The target is a DUF4258 domain-containing protein from Chloroflexota.

Target sequence: MSADLFSTTDPLGRTVRLTERCYHDHIVVEHPDLDDPEEIERSVRLAEQIAQDTIDPQRTVYYRTYQRRPQRWLVKVVVDEQGEVVTAYRVKRMKQEEIILWQQ

Starting nanobody sequence: EVQLVESGGGLVQAGGSLRLSCAASGSTFSVLLMRWYRQAPGKQRELVASISSIGSIKYVDSVKGRFTISRDNAENTLYLQMNSLKPEDTAVYYCWDQRGGFSFKYYWGQGTQVTVSS

Backbone model:
């Protein structure tokens, strides 16, 4: 059992958790440029868009602007049906196949 | 108790139309996302169309231009207008929804049979 680095509430009132294991074993290993759990937490709590992939498994994704200049970058956080963060990374834009559930 | 009840299936000739309905009841939380899936005999269940509470819509390519998904948020009812039906559209059609509130839970309906004869 792994301790939570954070437990936070998304704009829809749902609880999202990030475990130490997911952060250290997945996110930092695969996406070392996103090594700030507070950035991940803010990207869920203060998400600008919430979307869902149209392909199974049923995953929810959160987007928040990380940087506007010189070019816009977003933090993308992927959350499973249990409310646990699966991965997070930076992207330039939202995936075309995703359906928007909520936006600011 | 959460319930999804599909209706409107039946037998129709190729080129015809059907309108499916799915009535969602139970929880008082908002329905964030509703979908239609279908499962043909001997095949896996596949997504047909999705619609979110804010009106964002997606279709699988094989039904674009022929099927129209819509929802009535006040009545928590999902619709699928199916036009220009083909024998390959024959399947059990399932309603699916994901409700808001404090969880990520989703629910399946029992399905309604659509049969398209040549």
């Amino acid at each position: 059992m792994s301790a939570d680095l954070f437990s936070t509430t998304d704009p829809l009132g749902r609880t999202v958790r990030l475990t130490e294991r997911c952060y250290h074993d997945h996110i930092v290993v695969e996406h070392p440029d996103l090594d700030d759990p507070e950035e991940i937490e803010r990207s869920v709590r203060l998400a600008e868009q919430i979307a869902q992939d149209t392909i199974d498994p049923q995953r929810t994704v959160y987007y928040r602007t990380y940087q506007r200049r010189p070019q816009r970058w977003l933090v993308k956080v992927v959350v499973d049906e249990q409310g646990e963060v699966v991965t997070a990374y930076r992207v330039k834009r939202m995936k075309q196949e995703e359906i928007i559930l909520w936006q600011q | 108790e959460v319930q999804l009840v599909e209706s409107g299936g039946g037998l129709v000739q190729a080129g015809g139309s059907l309108r499916l309905s799915c009535a969602a009841s139970g929880s008082t939380f908002s329905v964030l996302l509703m979908r239609w899936y279908r499962q043909a005999p001997g095949k896996q269940r596949e997504l047909v169309a999705s619609i979110s509470s804010i009106g964002s819509i997606k279709y699988v390519d094989s039904v674009k231009g022929r099927f129209t998904i819509s929802r009535d948020n006040a009545e928590n009812t999902l619709y699928l207008q199916m036009n220009s039906l083909k024998p390959e559209d024959t399947a059990v059609y399932y309603c699916w929804d994901q409700r808001g509130g404090f969880s990520f839970k989703y629910y399946w309906g029992q399905g309604t049979q659509v049969t398209v004869s040549s």

All structures and changes in binding described here are computed by a model that judges predicted interfaces, and none is measured.

What does R35H/F104R do to the starting nanobody? Its Arg35 hydrogen-bonds to target Gln58 and the Asp53 backbone, while its Phe104 sits among target Arg14, Val16, Thr60, Val79, Glu81 and Gly83.

Result: The mutant is predicted to bind much more weakly and cannot be placed reliably on the target. A charged side chain probably suits the partly nonpolar pocket poorly, though either mutation could contribute. The starting sequence remains the working design.

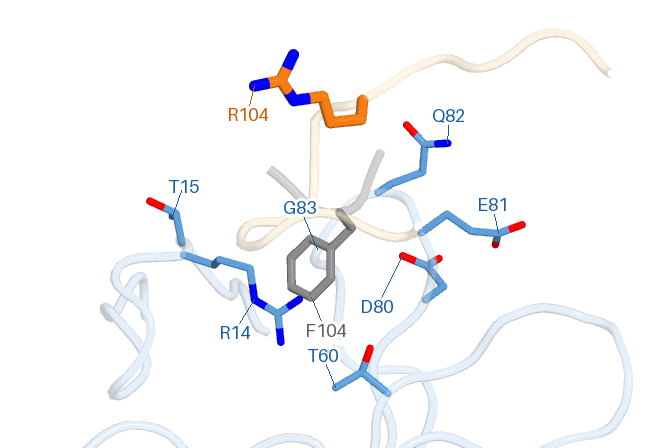
F104R overlaid on the earlier pose near target Arg14, Thr60 and Glu81, with the old side chain gray, the new one orange and target residues blue. In every panel, a dashed line is a polar contact in that particular model; some don't hold up in repeat predictions, and the text doesn't count them.

How does S30P/S56G/K58Y fare? Binder Ser30 makes no lasting contact, Ser56 rests on target Ile99 and Ile100, and binder Lys58 touches target Thr54 and Ile99 while hydrogen-bonding to the Gln96 backbone.

Result: The combination is computed to be unfavorable, and its binding geometry is uncertain. Proline restricts a backbone and glycine loosens it, so altered loop shapes are one possible cause.

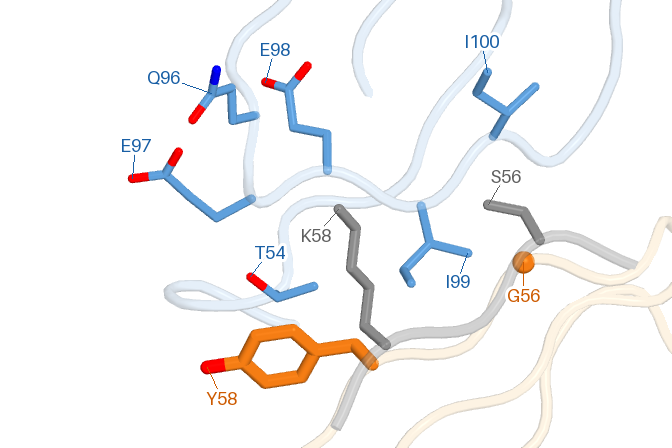
K58Y and S56G beside target Thr54, Gln96, Ile99 and Ile100.

What about S56V/F104L? It replaces the binder serine lying on target Ile99 and Ile100, and the phenylalanine in the pocket lined by target Val16 and Val79.

Result: This pair is predicted to be very damaging, and no dependable complex emerges. Leucine is nonpolar but may not fill the pocket as a flat ring does. Valine's share of the loss is unknown.

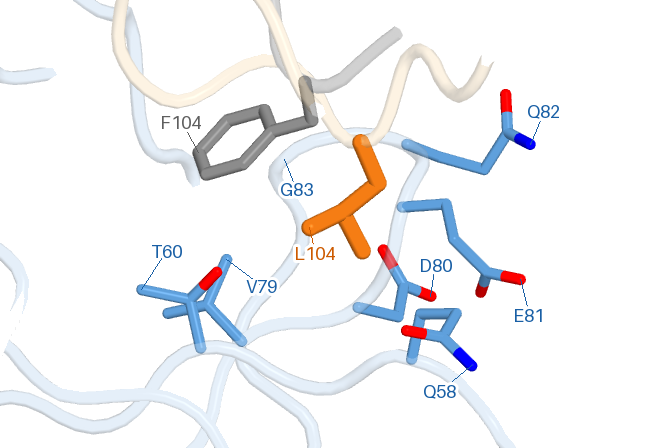
F104L overlaid on the earlier pose, near target Thr60, Val79 and Glu81.

What follows from S56T/I57A/F104W? Binder Ser56 contacts target Ile99 and Ile100, binder Ile57 only grazes Ile99, and binder Phe104 fills the pocket.

Result: Much weaker binding is predicted, with no trustworthy placement. Tryptophan may be too large for the pocket, although the two CDR2 mutations cloud that reading.

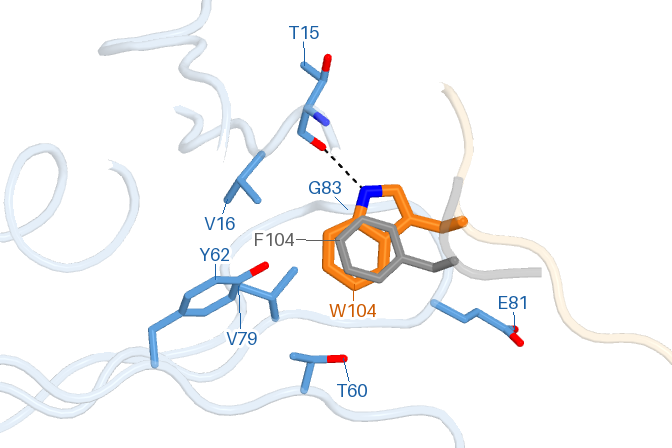
F104W among target Val16, Thr60, Tyr62 and Val79.

Does I54V/S103G make a difference? Binder Ile54 lies against target Ile100 and Leu101, and binder Ser103 brushes target Arg14.

Result: The mutant is computed to be strongly unfavorable, and its contacts cannot be assigned. Valine may give up useful nonpolar surface, while glycine could loosen CDR3 right beside Phe104.

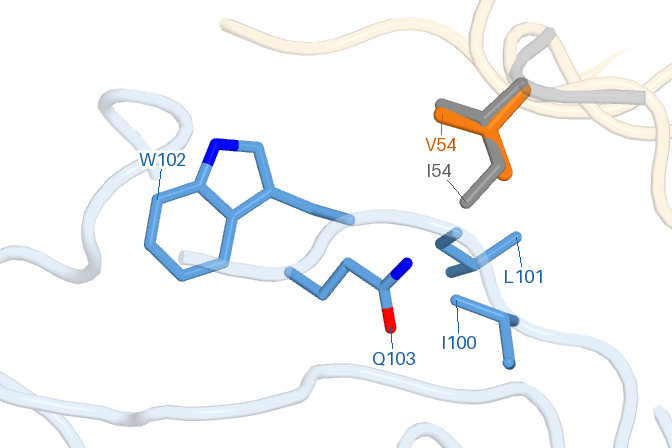
I54V beside target Ile100, Leu101 and Trp102.

What happens with L32I/G101S? Binder Leu32 leans on target Leu12, and binder Gly101 skims target Leu12, Gly13 and Arg14.

Result: It is predicted to bind more weakly, without a well-defined orientation. Branching near the backbone at position 32, or a new side chain at 101, might hinder a close approach.

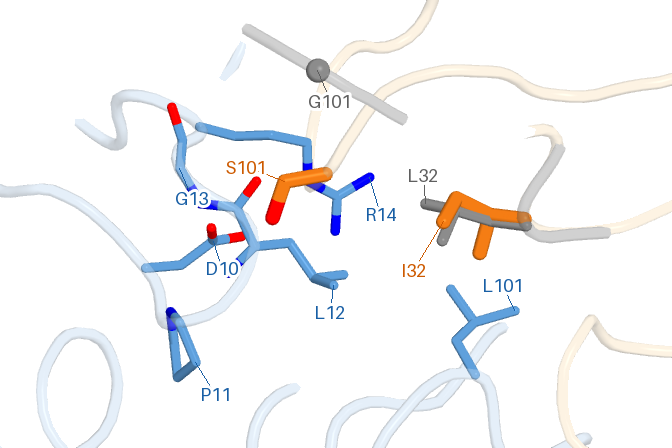
L32I and G101S overlaid on the earlier pose, near target Leu12, Gly13 and Arg14.

What is the effect of F29S/K58Y/G100L? Binder Phe29 and Gly100 have no stable contacts, whereas Lys58 reaches target Thr54, Ile99 and the Gln96 backbone.

Result: This mutant is predicted to bind more tightly and becomes the working design. Tyr58 rests on target Thr54, Leu100 meets target Leu12, and Ser29 stays unengaged. Binder Leu32 also gains target Leu101, and binder Arg35 moves its backbone hydrogen bond from target Asp53 to Pro57. Extra nonpolar contact may explain the gain, but no single mutation can be credited.

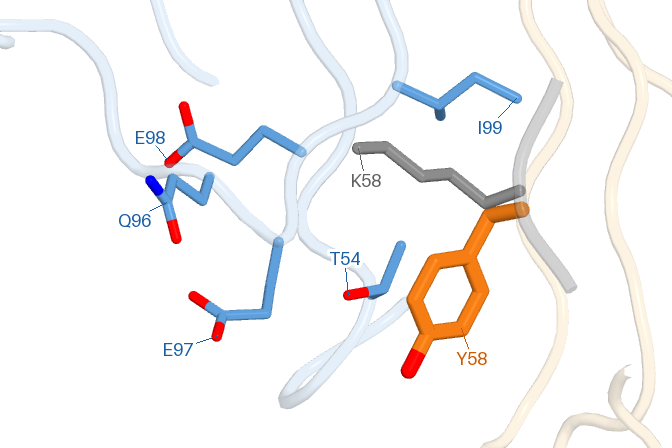
K58Y near target Thr54, Gln96 and Ile99.

How does the new working design respond to S52Y/S53A/Y58L? Its Ser52 touches target Ile99 and hydrogen-bonds to the Ile100 backbone, its Ser53 grazes target Leu101, and its Tyr58 contacts target Thr54.

Result: The mutations are predicted to be highly damaging, leaving no reliable complex. Tyrosine probably cannot fit where the small Ser52 reaches the target backbone, though the other changes may contribute.

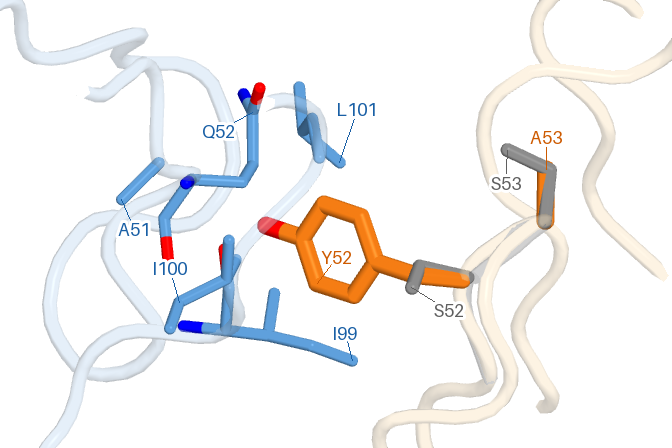
S52Y and S53A overlaid on the earlier pose, beside target Ile99, Ile100 and Leu101.

What comes of Y58T/F102L/Y106S? Binder Tyr58 sits on target Thr54, Phe102 skims target Gly13 through Thr15, and Tyr106 both presses against and hydrogen-bonds to target Glu81.

Result: The set is computed to be unfavorable. Thr58 and Leu102 make only glancing contacts, Ser106 holds none, and binder Ser56 no longer packs against target Ile100. The shorter replacements for the tyrosines probably cannot reach their former partners.

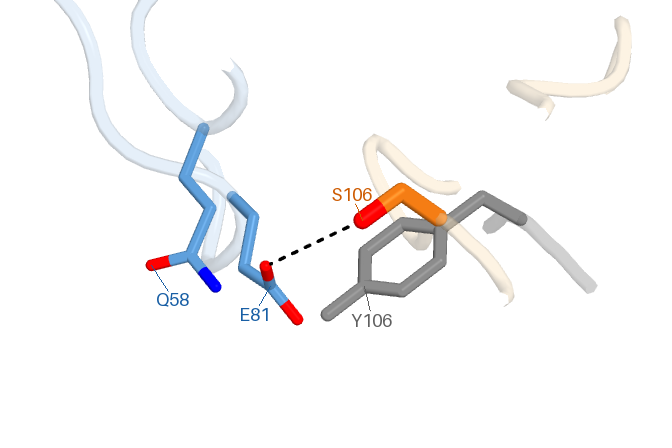
Y106S with target Gln58 and Glu81.

And R35L/S56D? Binder Arg35 touches target Pro57 and hydrogen-bonds to its backbone. Binder Ser56 now does the same with target Ile100, besides touching Ile99.

Result: The mutant is predicted to bind far more weakly and has no clear placement. Aspartate may be costly to bury against the isoleucines, and leucine cannot supply a side-chain hydrogen bond.

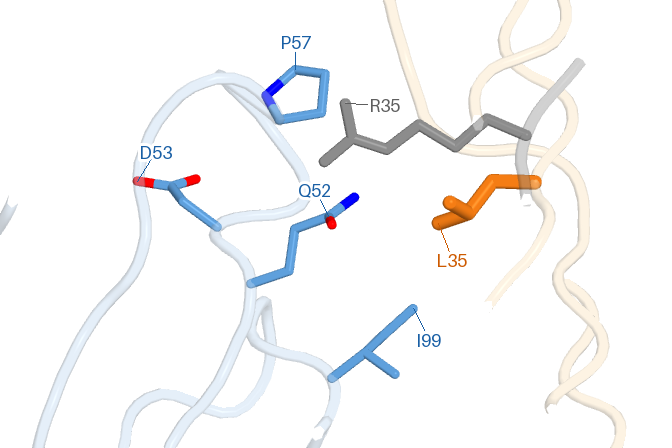
R35L near target Gln52, Asp53 and Pro57.

What does L33I/F104Y change? Binder Leu33 contacts target Gln52, Ile99 and Leu101, while binder Phe104 reaches target Val16, Thr60 and Val79 in the pocket.

Result: Weaker binding is predicted. Ile33 keeps the same partners, but Tyr104 loses Val16, Thr60 and Val79, lying against target Arg14, Glu81, Gln82 and Gly83. Its hydroxyl probably keeps the ring from seating fully. New hydrogen bonds from binder Arg35 and Gln98 to target Gln52 do not compensate.

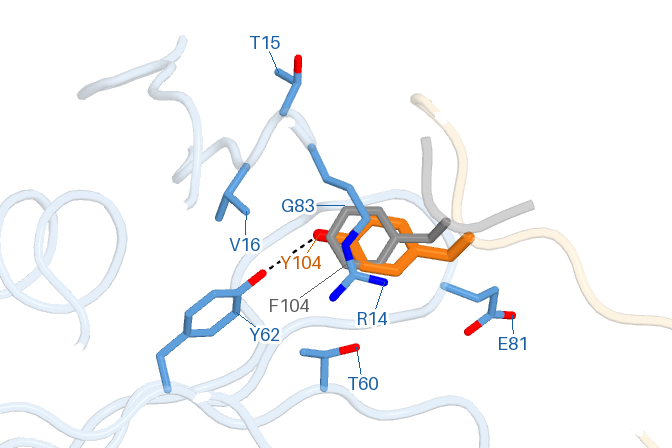
F104Y among target Arg14, Val16, Thr60 and Glu81.

How does S53P/Y58K/F102P compare? Binder Tyr58 rests on target Thr54, while Ser53 lightly touches target Leu101 and Phe102 brushes target Gly13 through Thr15.

Result: The combination is predicted to be damaging. Pro53 settles against target Leu101, Lys58 regains target Gln96 and Ile99, and Pro102 remains peripheral. Although binder Arg35 recovers its bond to target Asp53, binder Leu32 loses Leu101 and binder Ser56 loses Ile100. These losses suggest that CDR2 and its neighbors shift.

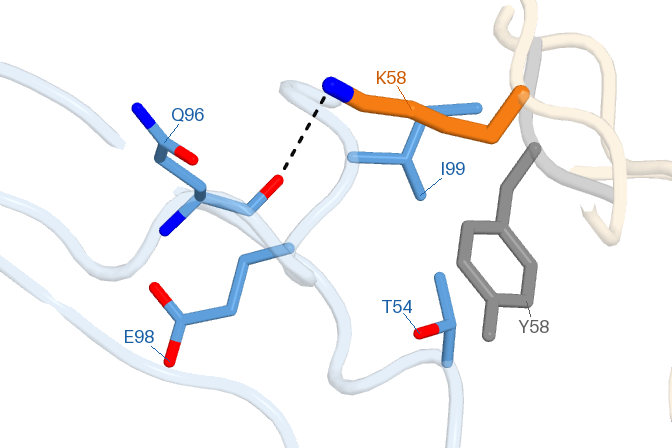
Y58K near target Thr54, Gln96 and Ile99.

What if the mutations are S56I/Y106R? Binder Ser56 lies on target Ile99 and Ile100, bonding to the latter's backbone, and binder Tyr106 hydrogen-bonds to target Glu81.

Result: They are computed to be very unfavorable, and the complex is poorly defined. Arginine could in principle pair with glutamate, but losing the tyrosine ring, or branching near the backbone at position 56, may cost more.

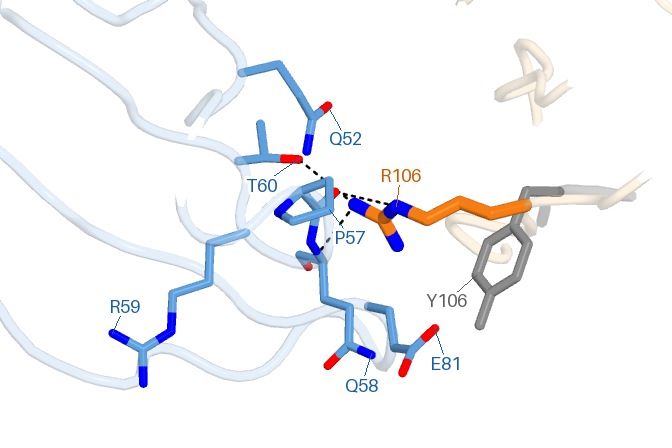
Y106R near target Pro57, Gln58 and Glu81.

Where does I54Q/Y58N/L100G lead? Binder Ile54, Tyr58 and Leu100 rest on target Ile100, Thr54 and Leu12, respectively.

Result: Binding is predicted to be much weaker, with no credible arrangement of the two proteins. Each mutation removes nonpolar surface from a contact, which plausibly accounts for the loss.

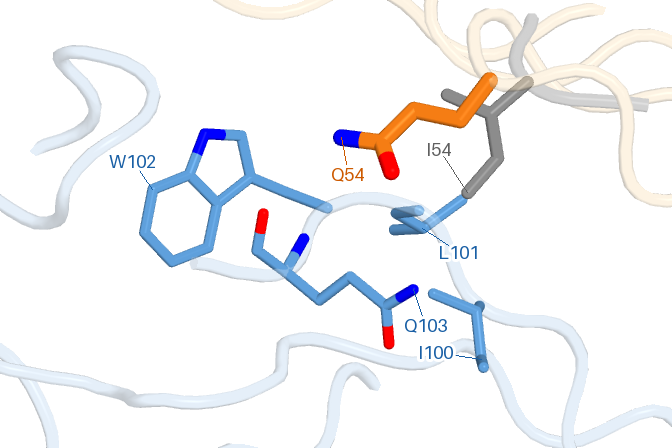
I54Q beside target Ile100, Leu101 and Trp102.

How is L32I/S52N received? Binder Leu32 spans target Leu12 and Leu101, and binder Ser52 touches target Ile99 while bonding to the Ile100 backbone.

Result: The pair is predicted to be severely damaging, and its contacts are uncertain. Asparagine can form hydrogen bonds but may be too long for serine's place, and isoleucine may reproduce leucine's fit poorly.

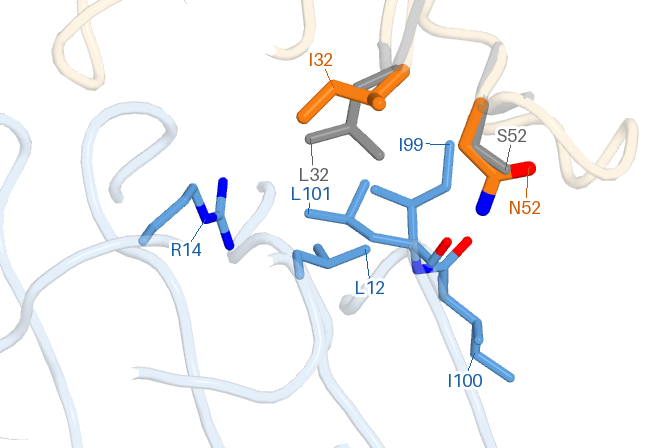
S52N and L32I overlaid on the earlier pose, near target Leu12, Ile99, Ile100 and Leu101.

What does I54L/F104L bring? Binder Ile54 contacts target Ile100, and binder Phe104 occupies the pocket around target Val16, Thr60 and Val79.

Result: This mutant is predicted to bind far more weakly and finds no convincing orientation. Both positions stay hydrophobic, which suggests that shape matters at one or both.

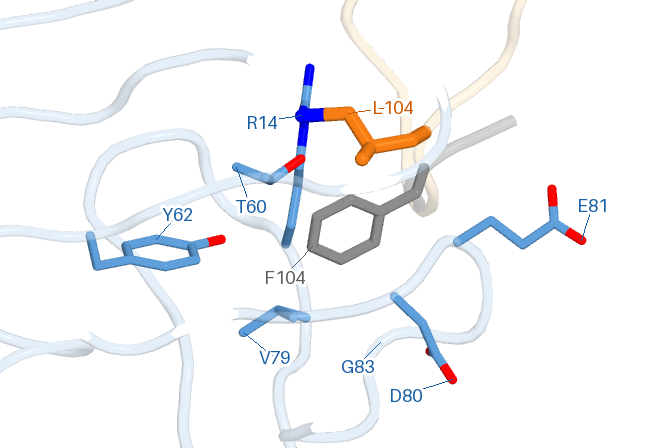
F104L among target Arg14, Thr60, Val79 and Glu81.

What about L32V/I51V? Binder Leu32 touches target Leu12 and Leu101, whereas binder Ile51 scarcely reaches target Ile99.

Result: The change is computed to be strongly unfavorable, with no reliable structure to explain it. Val32 may fall short of the target leucines, or Val51 may disturb the packing beneath CDR2.

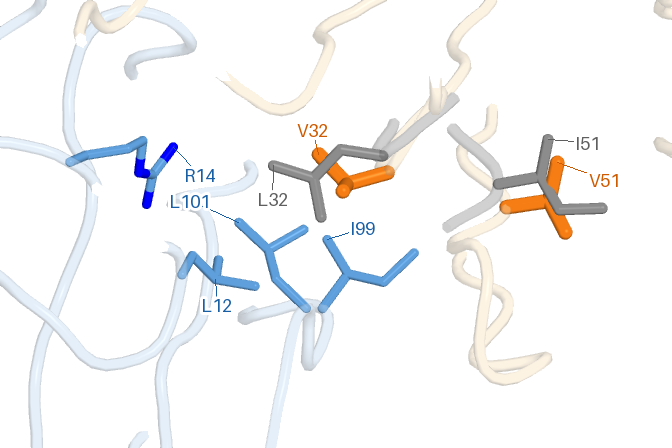
L32V and I51V near target Leu12, Ile99 and Leu101.

How does S53G/L100Q turn out? Binder Ser53 grazes target Leu101, and binder Leu100 lies against target Leu12.

Result: The pair is predicted to be advantageous and joins the working design. Neither Gly53 nor Gln100 keeps a persistent contact, so the contacts do not explain the gain. Leucine at binder position 100 appears dispensable.

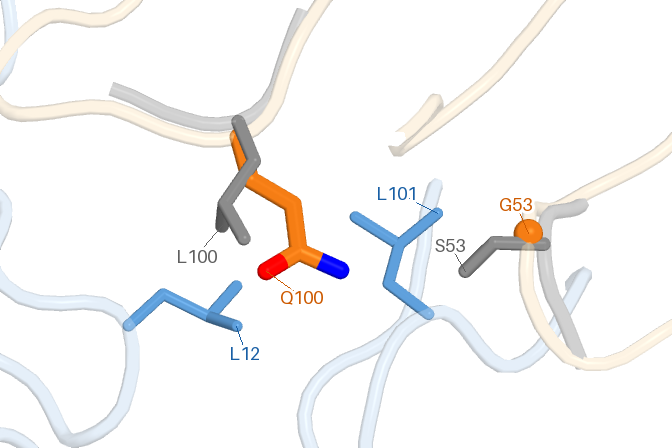
L100Q and S53G with target Leu12 and Leu101.

What does R35N/S56F do on this background? Binder Arg35 touches target Pro57, binder Ser56 touches target Ile99 and Ile100, and they hydrogen-bond to the Pro57 and Ile100 backbones, respectively.

Result: The mutant is predicted to bind more tightly and becomes the working design. Asn35 has no lasting contact, both hydrogen bonds disappear, and binder Ser52 loses contact with target Leu101. Phe56 lies on Ile99 and Ile100, where its broad nonpolar face may outweigh those losses, though its effect cannot be separated from that of Asn35.

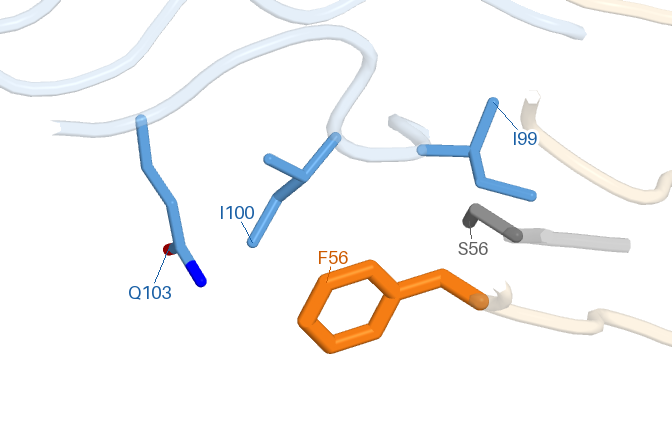
S56F beside target Ile99, Ile100 and Gln103.

The best design overall carries F29S/R35N/S53G/S56F/K58Y/G100Q. It is predicted to bind much more tightly than the starting nanobody, with moderate confidence in the modelled interface.

Final sequence: EVQLVESGGGLVQAGGSLRLSCAASGSTSSVLLMNWYRQAPGKQRELVASISGIGFIYYVDSVKGRFTISRDNAENTLYLQMNSLKPEDTAVYYCWDQRQGFSFKYYWGQGTQVTVSS

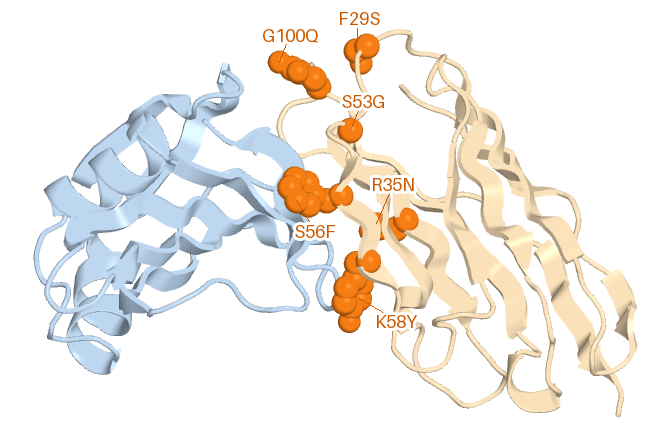
The whole final complex, with the target pale blue, the binder pale orange and side chains that differ from the start as orange spheres.

What does this target want from a binder? The predictions favor phenylalanine at binder position 104, in the pocket formed by target Arg14, Val16, Thr60, Val79, Glu81 and Gly83. They also favor nonpolar cover for the target strand from Ile99 to Trp102, supplied by binder Leu33, Ile54 and Phe56, with a small Ser52 hydrogen-bonding to the Ile100 backbone. Around these, binder Leu32 meets target Leu12, binder Tyr106 engages target Gln58 and Glu81, and binder Tyr37, Leu47 and Trp96, which were never varied, together cover target Gln52, Thr54 and Pro57. The original hydrogen bonds of binder Arg35 and Lys58 appear expendable.

On the binder, the predictions argue against arginine, leucine, tryptophan or tyrosine at 104, larger residues at 52, and replacing Leu32, Ile54 or Tyr106. At 56 they favor an aromatic ring over glycine, aspartate or the beta-branched valine, threonine and isoleucine. Every mutant combines several mutations, so each of these preferences remains an inference.